# Side-chain swaps in a nanobody against 7,8-dihydroneopterin aldolase

The target was bacterial 7,8-dihydroneopterin aldolase.

Target sequence: MQNFDLLHVRQIRAYGYTGLLPEERRLGQWFEVDLSLWLDLAPAAASDVIAETFDYVQAVTAVQELIQTQSFQLIETLAEAIAQLSLADPRIQQVRVQLTKLTPPIANFSGCVTVELTRSPASSHPSGNSRYLERVQPS

Starting nanobody (numbered sequentially, like the target): QVQLVESGGGLVQPRGSLRLSCAASGFDFGRYLMSWYRQAPGKEREMVSTIDGSERFINYSDSVKGRFTISRDNAKNTVYLHMNSLKPEDTAVYYCNALGLSGSPWGQGTQVTVSS

All structures and binding outcomes described here were predicted computationally rather than measured.

## 1. Asn59Trp

Binder Asn59, in CDR2, rested against target Phe72 and was swapped for tryptophan. The variant ranked far lower than the starting design. It could not be placed reliably on the target, perhaps because the double ring was too bulky to fit beside Phe72.

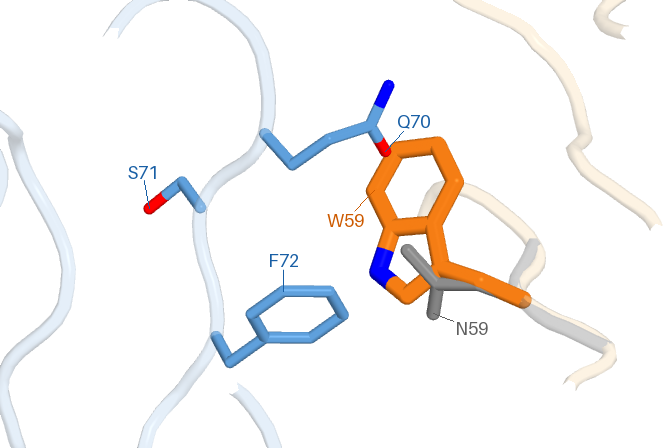
Asn59Trp laid onto the earlier pose near Gln70, Ser71 and Phe72, with the old side chain gray, the new one orange and target residues blue. In every panel, a dashed line is a polar contact in that particular model; some don't hold up in repeat predictions, and the text doesn't count them.

## 2. Thr50Tyr

Tyrosine replaced Thr50, a CDR2 residue that only grazed target Gln70. Computed binding went down sharply, and no dependable pose emerged. Threonine's light contact probably did not mean there was room for an aromatic ring.

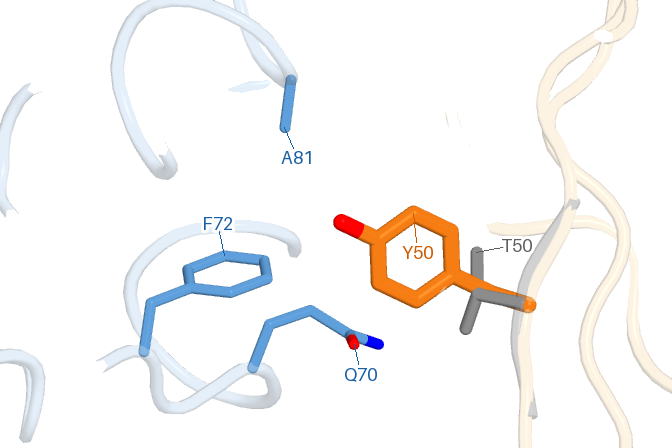
Thr50Tyr laid onto the earlier pose near target Gln70, Phe72 and Ala81.

## 3. Gly100Tyr

In CDR3, Gly100 hydrogen-bonded through its backbone to target Gln58. With tyrosine there, the variant ranked far lower and its position on the target became uncertain. Glycine allows close approach and unusual backbone angles, either of which a side chain might have prevented.

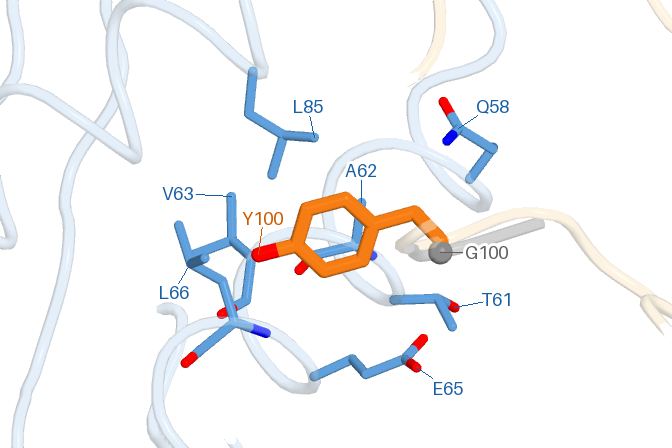
Gly100Tyr laid onto the earlier pose near target Gln58, Ala62, Glu65 and Leu66.

## 4. Phe57Tyr

This swap added a hydroxyl to Phe57 of CDR2, whose ring lay against target Phe72, Thr77, Ala81 and Gln84. Computed binding went down, leaving no trustworthy pose. Burying a hydroxyl is costly unless it finds a hydrogen-bond partner, which it may have lacked here.

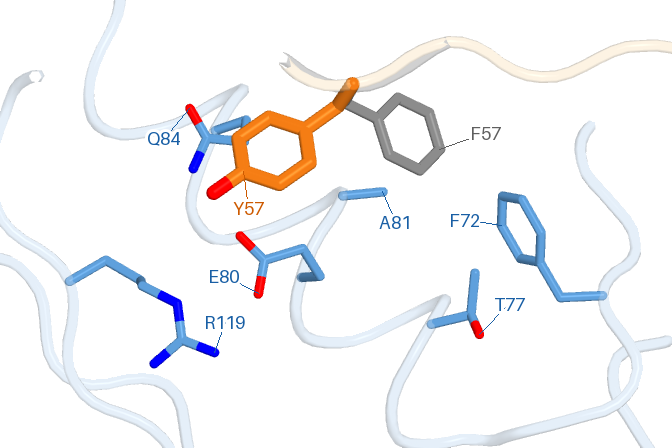
Phe57Tyr laid onto the earlier pose near target Phe72, Thr77, Ala81 and Gln84.

## 5. Gly100Val

Gly100, the binder's backbone link to target Gln58, was next swapped for valine. The variant ranked far below the starting design and could not be positioned with confidence. Since valine and tyrosine fared alike, even a modest side chain seemed to crowd the target helix or strain the loop.

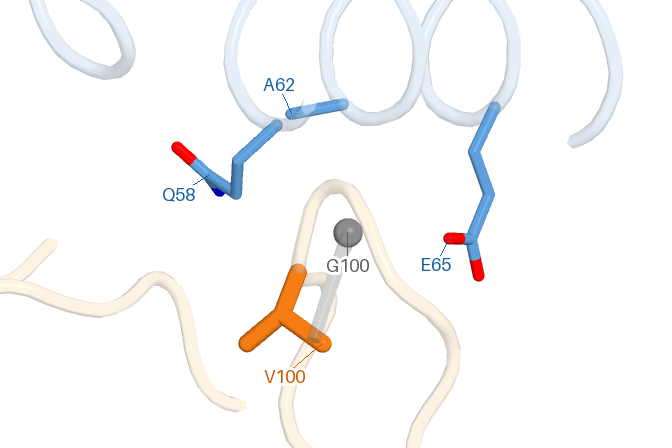
Gly100Val laid onto the earlier pose near target Gln58, Ala62 and Glu65.

## 6. Asn59His

Histidine took the place of binder Asn59, next to target Phe72. Computed binding went up, and the variant became the running best. His59 kept the Phe72 contact, while the pose shifted and binder Leu99 gained contact with target Glu65. A compact ring may have suited this aromatic neighbor where tryptophan was too large, although the shift could also have contributed.

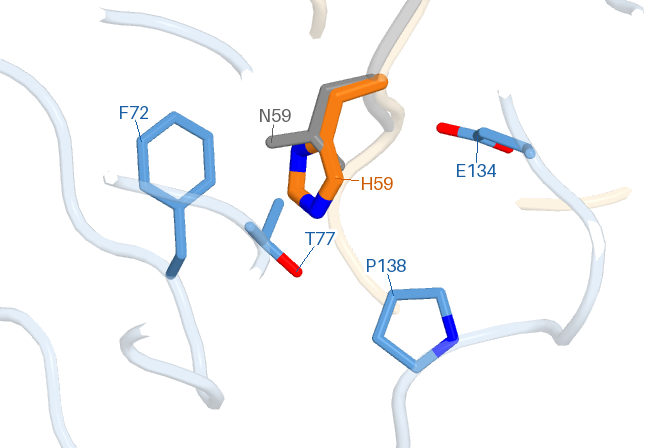
Asn59His near target Phe72 and Thr77, with the old binder laid onto the new pose.

## 7. Ile58Tyr

Binder Ile58, in CDR2, brushed target Glu134 and was swapped for tyrosine. The result ranked far lower than the running best. The pose moved, and the tyrosine made no lasting target contact. So slight a lost contact hardly explained the drop; isoleucine may have helped position its neighbors Phe57 and His59.

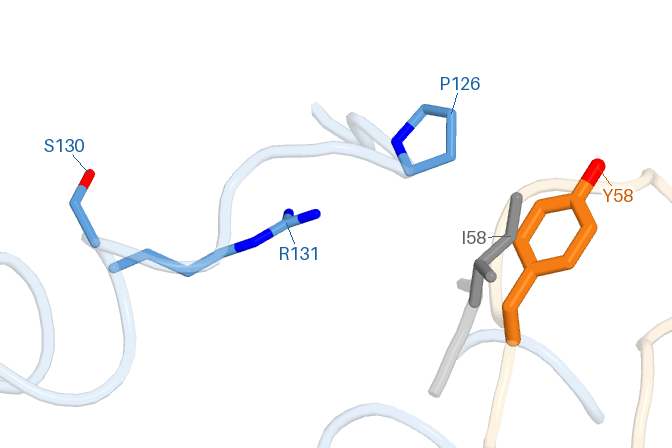
Ile58Tyr near target Pro126, Ser130 and Arg131.

## 8. Arg56Ile

Arg56 of CDR2, which lay against target Pro121 and Ala122, was replaced by isoleucine. Computed binding was essentially unchanged, so the swap was not kept. Isoleucine retained Ala122 and traded Pro121 for Gln84, suggesting that arginine's charge mattered little here.

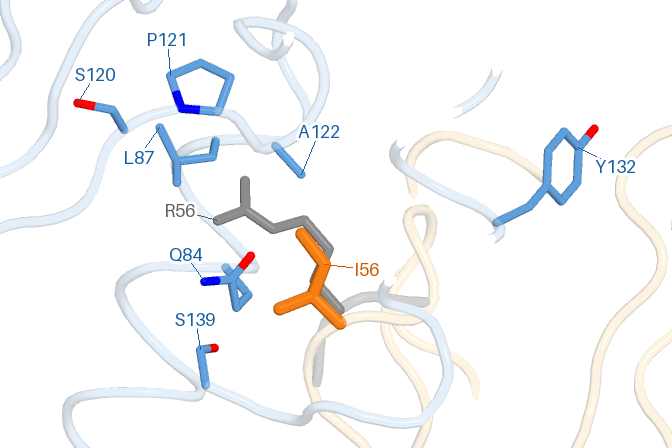
Arg56Ile near target Gln84, Pro121 and Ala122.

## 9. Asp28Ile

Isoleucine was substituted for Asp28, a CDR1 residue with no persistent target contact. The variant ranked about level with the running best and was set aside. Isoleucine made no stable contact either, so the position probably lay outside the interface.

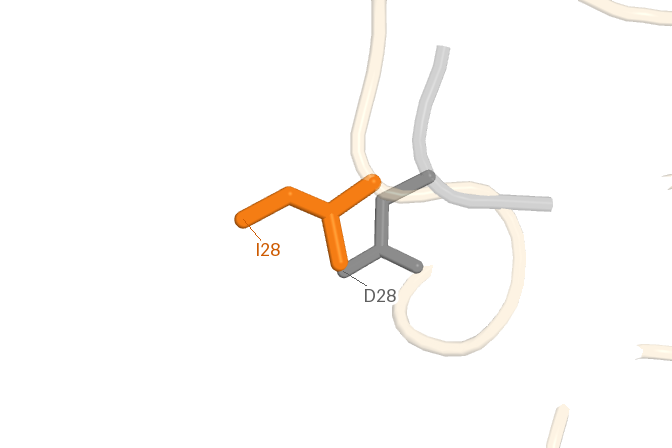
Asp28Ile, with no target residue close enough to be drawn.

## 10. Leu101Ala

Leu101 in CDR3, which only skimmed target Glu65, was shortened to alanine. Computed binding held steady, and leucine was retained. The faint contact disappeared, implying that it contributed little in this pose.

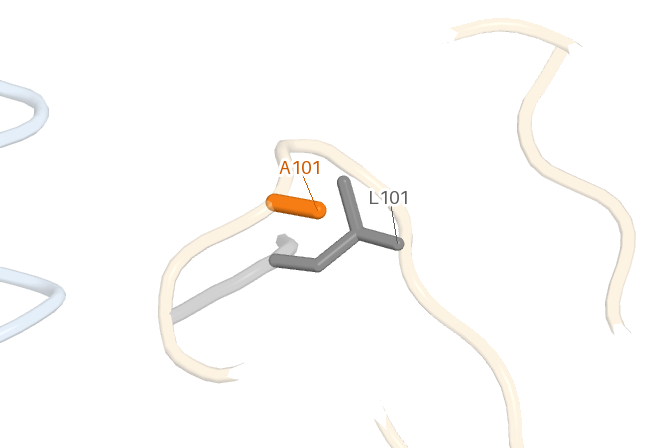
Leu101Ala, with no target residue within drawing range.

## 11. Ser54Trp

Binder Ser54, in CDR2, lightly touched target Gln84 and was swapped for tryptophan. The ranking scarcely moved, and the running best stood. Tryptophan merely grazed target Gln84 and Leu87, while the pose shifted and binder Arg31 lost a salt bridge to target Asp89. Any small gain may have been offset by that loss.

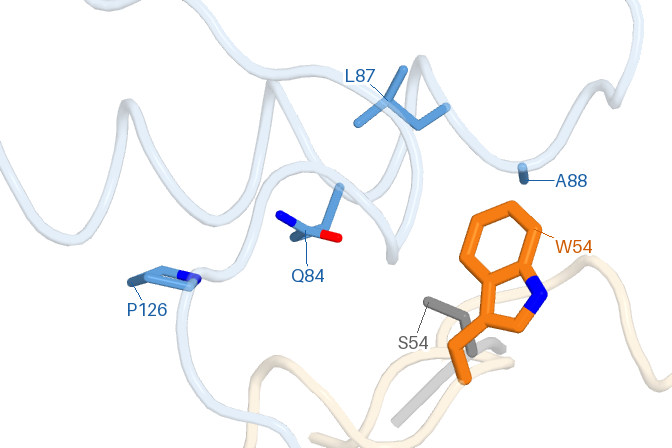
Ser54Trp near target Gln84, Leu87 and Ala88.

## 12. Phe57Tyr with His59

Tyrosine was tried again at binder Phe57, which now contacted target Glu80 as well as Phe72, Thr77, Ala81 and Gln84. Computed binding went down steeply. Once more no reliable pose was found, strengthening the inference that this site had no place for the hydroxyl.

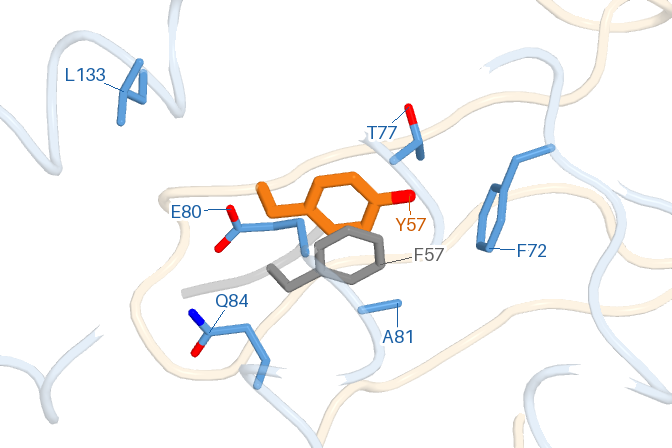
Phe57Tyr near target Phe72, Thr77, Glu80, Ala81 and Gln84.

## 13. Ser102Gly

Ser102 of CDR3, which had no regular target contact, was reduced to glycine. This variant ranked higher and became the running best, carrying His59 forward. Gly102 lightly touched target Thr61 and Glu65. Such weak contacts explained little, but glycine may have let the loop settle more comfortably against the helix.

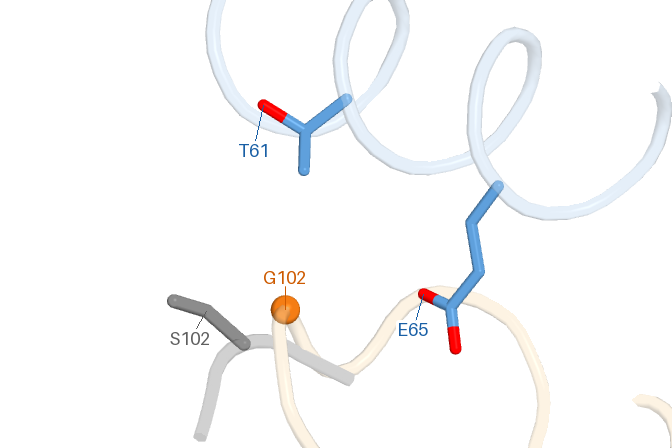
Ser102Gly near target Thr61 and Glu65.

## 14. Leu99Ile

In CDR3, Leu99 lay against target Glu65 and Gln70 and was swapped for its isomer, isoleucine. Computed binding went up markedly, making this the running best, with His59 and Gly102 retained.

In a shifted pose, Ile99 nestled against target Ala62, Glu65, Leu66 and Leu85. Binder Tyr37 gained a hydrogen bond to the backbone of target Thr69, and binder Leu101 reached target Phe54 and Gln58. Meanwhile, binder Leu33 left target Leu85, and Gly100 lost its backbone hydrogen bonds to target Gln58 and Glu65. Isoleucine branches closer to the backbone than leucine, and that shape probably fitted the largely hydrophobic patch between the helices better, reseating the binder.

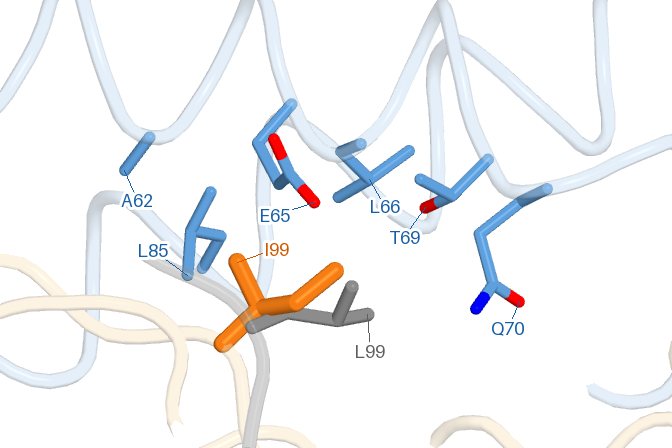
Leu99Ile near target Ala62, Glu65, Leu66, Gln70 and Leu85.

## 15. Ser104Glu

Glutamate replaced Ser104, a CDR3 residue resting on target Glu65. The variant ranked lower. Glu104 held no stable target contact, plausibly because the like charges repelled.

The pose shifted, breaking the binder's Tyr37 hydrogen bond to the target Thr69 backbone and separating its Met47 from Phe72 and its Ile99 from Ala62. New contacts, a salt bridge from binder Arg31 to target Asp89 and packing of binder Leu33 against target Leu85, apparently did not compensate.

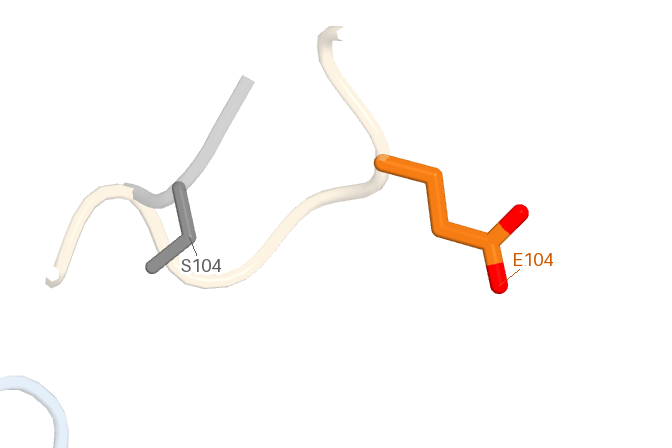
Ser104Glu, with the old binder laid onto the new pose and no target residue close enough to be drawn.

## 16. Arg31Val

Arg31 of CDR1 lay across target Ala88 and Pro90 and was swapped for valine. Computed binding went down. Valine only brushed Ala88, and binder Leu101 lost contact with target Phe54. The short side chain probably could not cover the surface that arginine spanned.

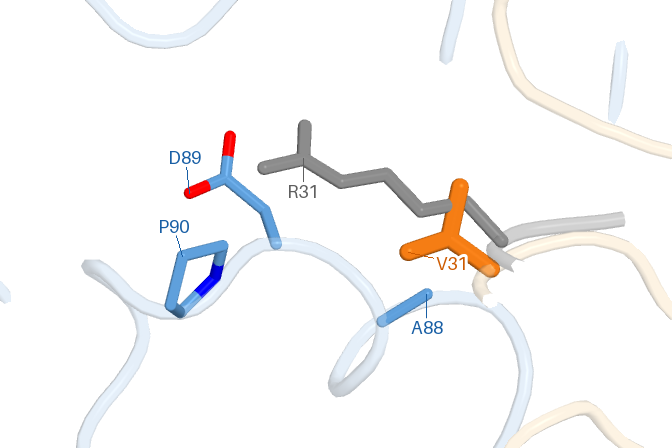
Arg31Val near target Ala88, Asp89 and Pro90.

## 17. Arg31Tyr

Tyrosine was then placed at binder Arg31, beside target Ala88 and Pro90. The variant ranked below the running best. The pose shifted, and the ring met Ala88 but not Pro90. Both replacements thus gave up Pro90 and a positive charge near target Asp89, so arginine's flexible reach, its charge or both may have mattered.

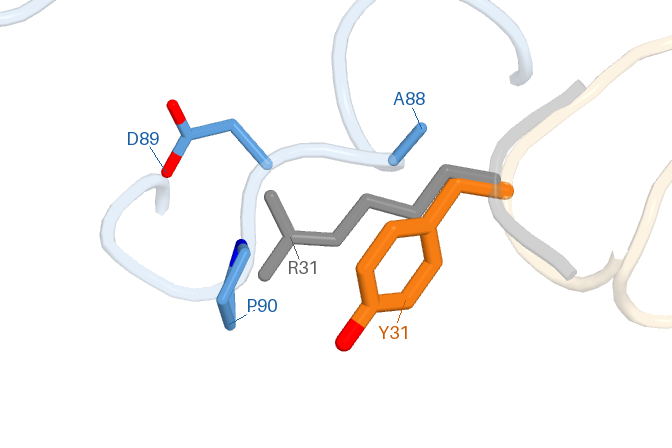
Arg31Tyr near target Ala88, Asp89 and Pro90.

## 18. Ser104Asp

Binder Ser104, in contact with target Glu65, was swapped for aspartate. Computed binding went down, and Asp104 made no lasting target contact.

As the pose moved, binder Tyr37 lost its bond to the target Thr69 backbone, and binder Ile99 left target Ala62 and Leu85. Binder Leu33 regained target Leu85, and Gly100 again bonded through its backbone to target Glu65. That both acids behaved similarly pointed to charge repulsion rather than side-chain length.

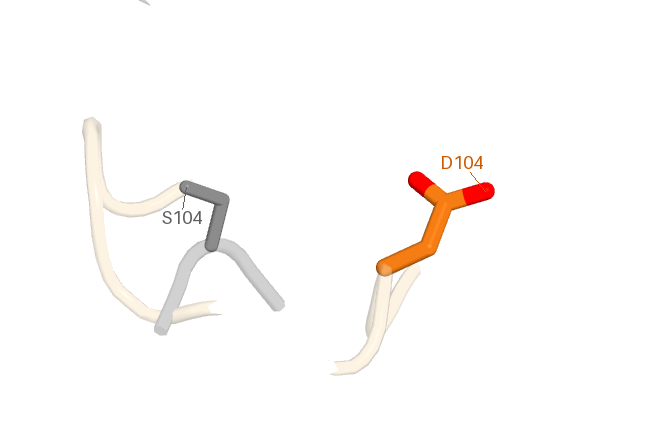
Ser104Asp, with the old binder laid onto the new pose and no target residue within drawing range.

## What the predictions favor

The best design overall was variant 14, which combined Asn59His, Ser102Gly and Leu99Ile. It ranked far higher than the starting nanobody, and its interface was predicted with confidence.

Final sequence: QVQLVESGGGLVQPRGSLRLSCAASGFDFGRYLMSWYRQAPGKEREMVSTIDGSERFIHYSDSVKGRFTISRDNAKNTVYLHMNSLKPEDTAVYYCNAIGLGGSPWGQGTQVTVSS

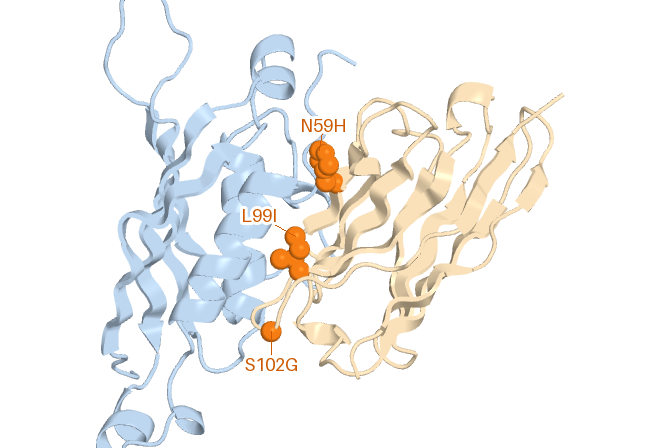
The whole final complex, with the target pale blue, the binder pale orange and side chains that differ from the start as orange spheres.

The predictions favored a closely fitted CDR3 along the target's helices. This meant isoleucine at binder position 99, against target Ala62, Glu65, Leu66 and Leu85, with glycine at 100 and 102 and a small, neutral serine at 104. Binder Leu101 contacted target Phe54, Gln58 and Ala59, although its side chain had been tested only in an earlier pose.

Around target Phe72, they favored phenylalanine at binder position 57 and histidine's compact ring at 59, with isoleucine between them. Binder Ser35, Tyr37 and Thr50 hydrogen-bonded to target Gln70, and Tyr37 also to Thr69; of these, only Thr50 was varied. At binder position 31, arginine was preferred for reaching target Ala88 and Pro90.

The swaps tried at binder positions 28, 54 and 56 made little predicted difference. The changes to avoid were large aromatics at 50, 58 and 59, a hydroxyl on the ring at 57, added bulk at 100, valine or tyrosine at 31, and a negative charge at 104 beside target Glu65.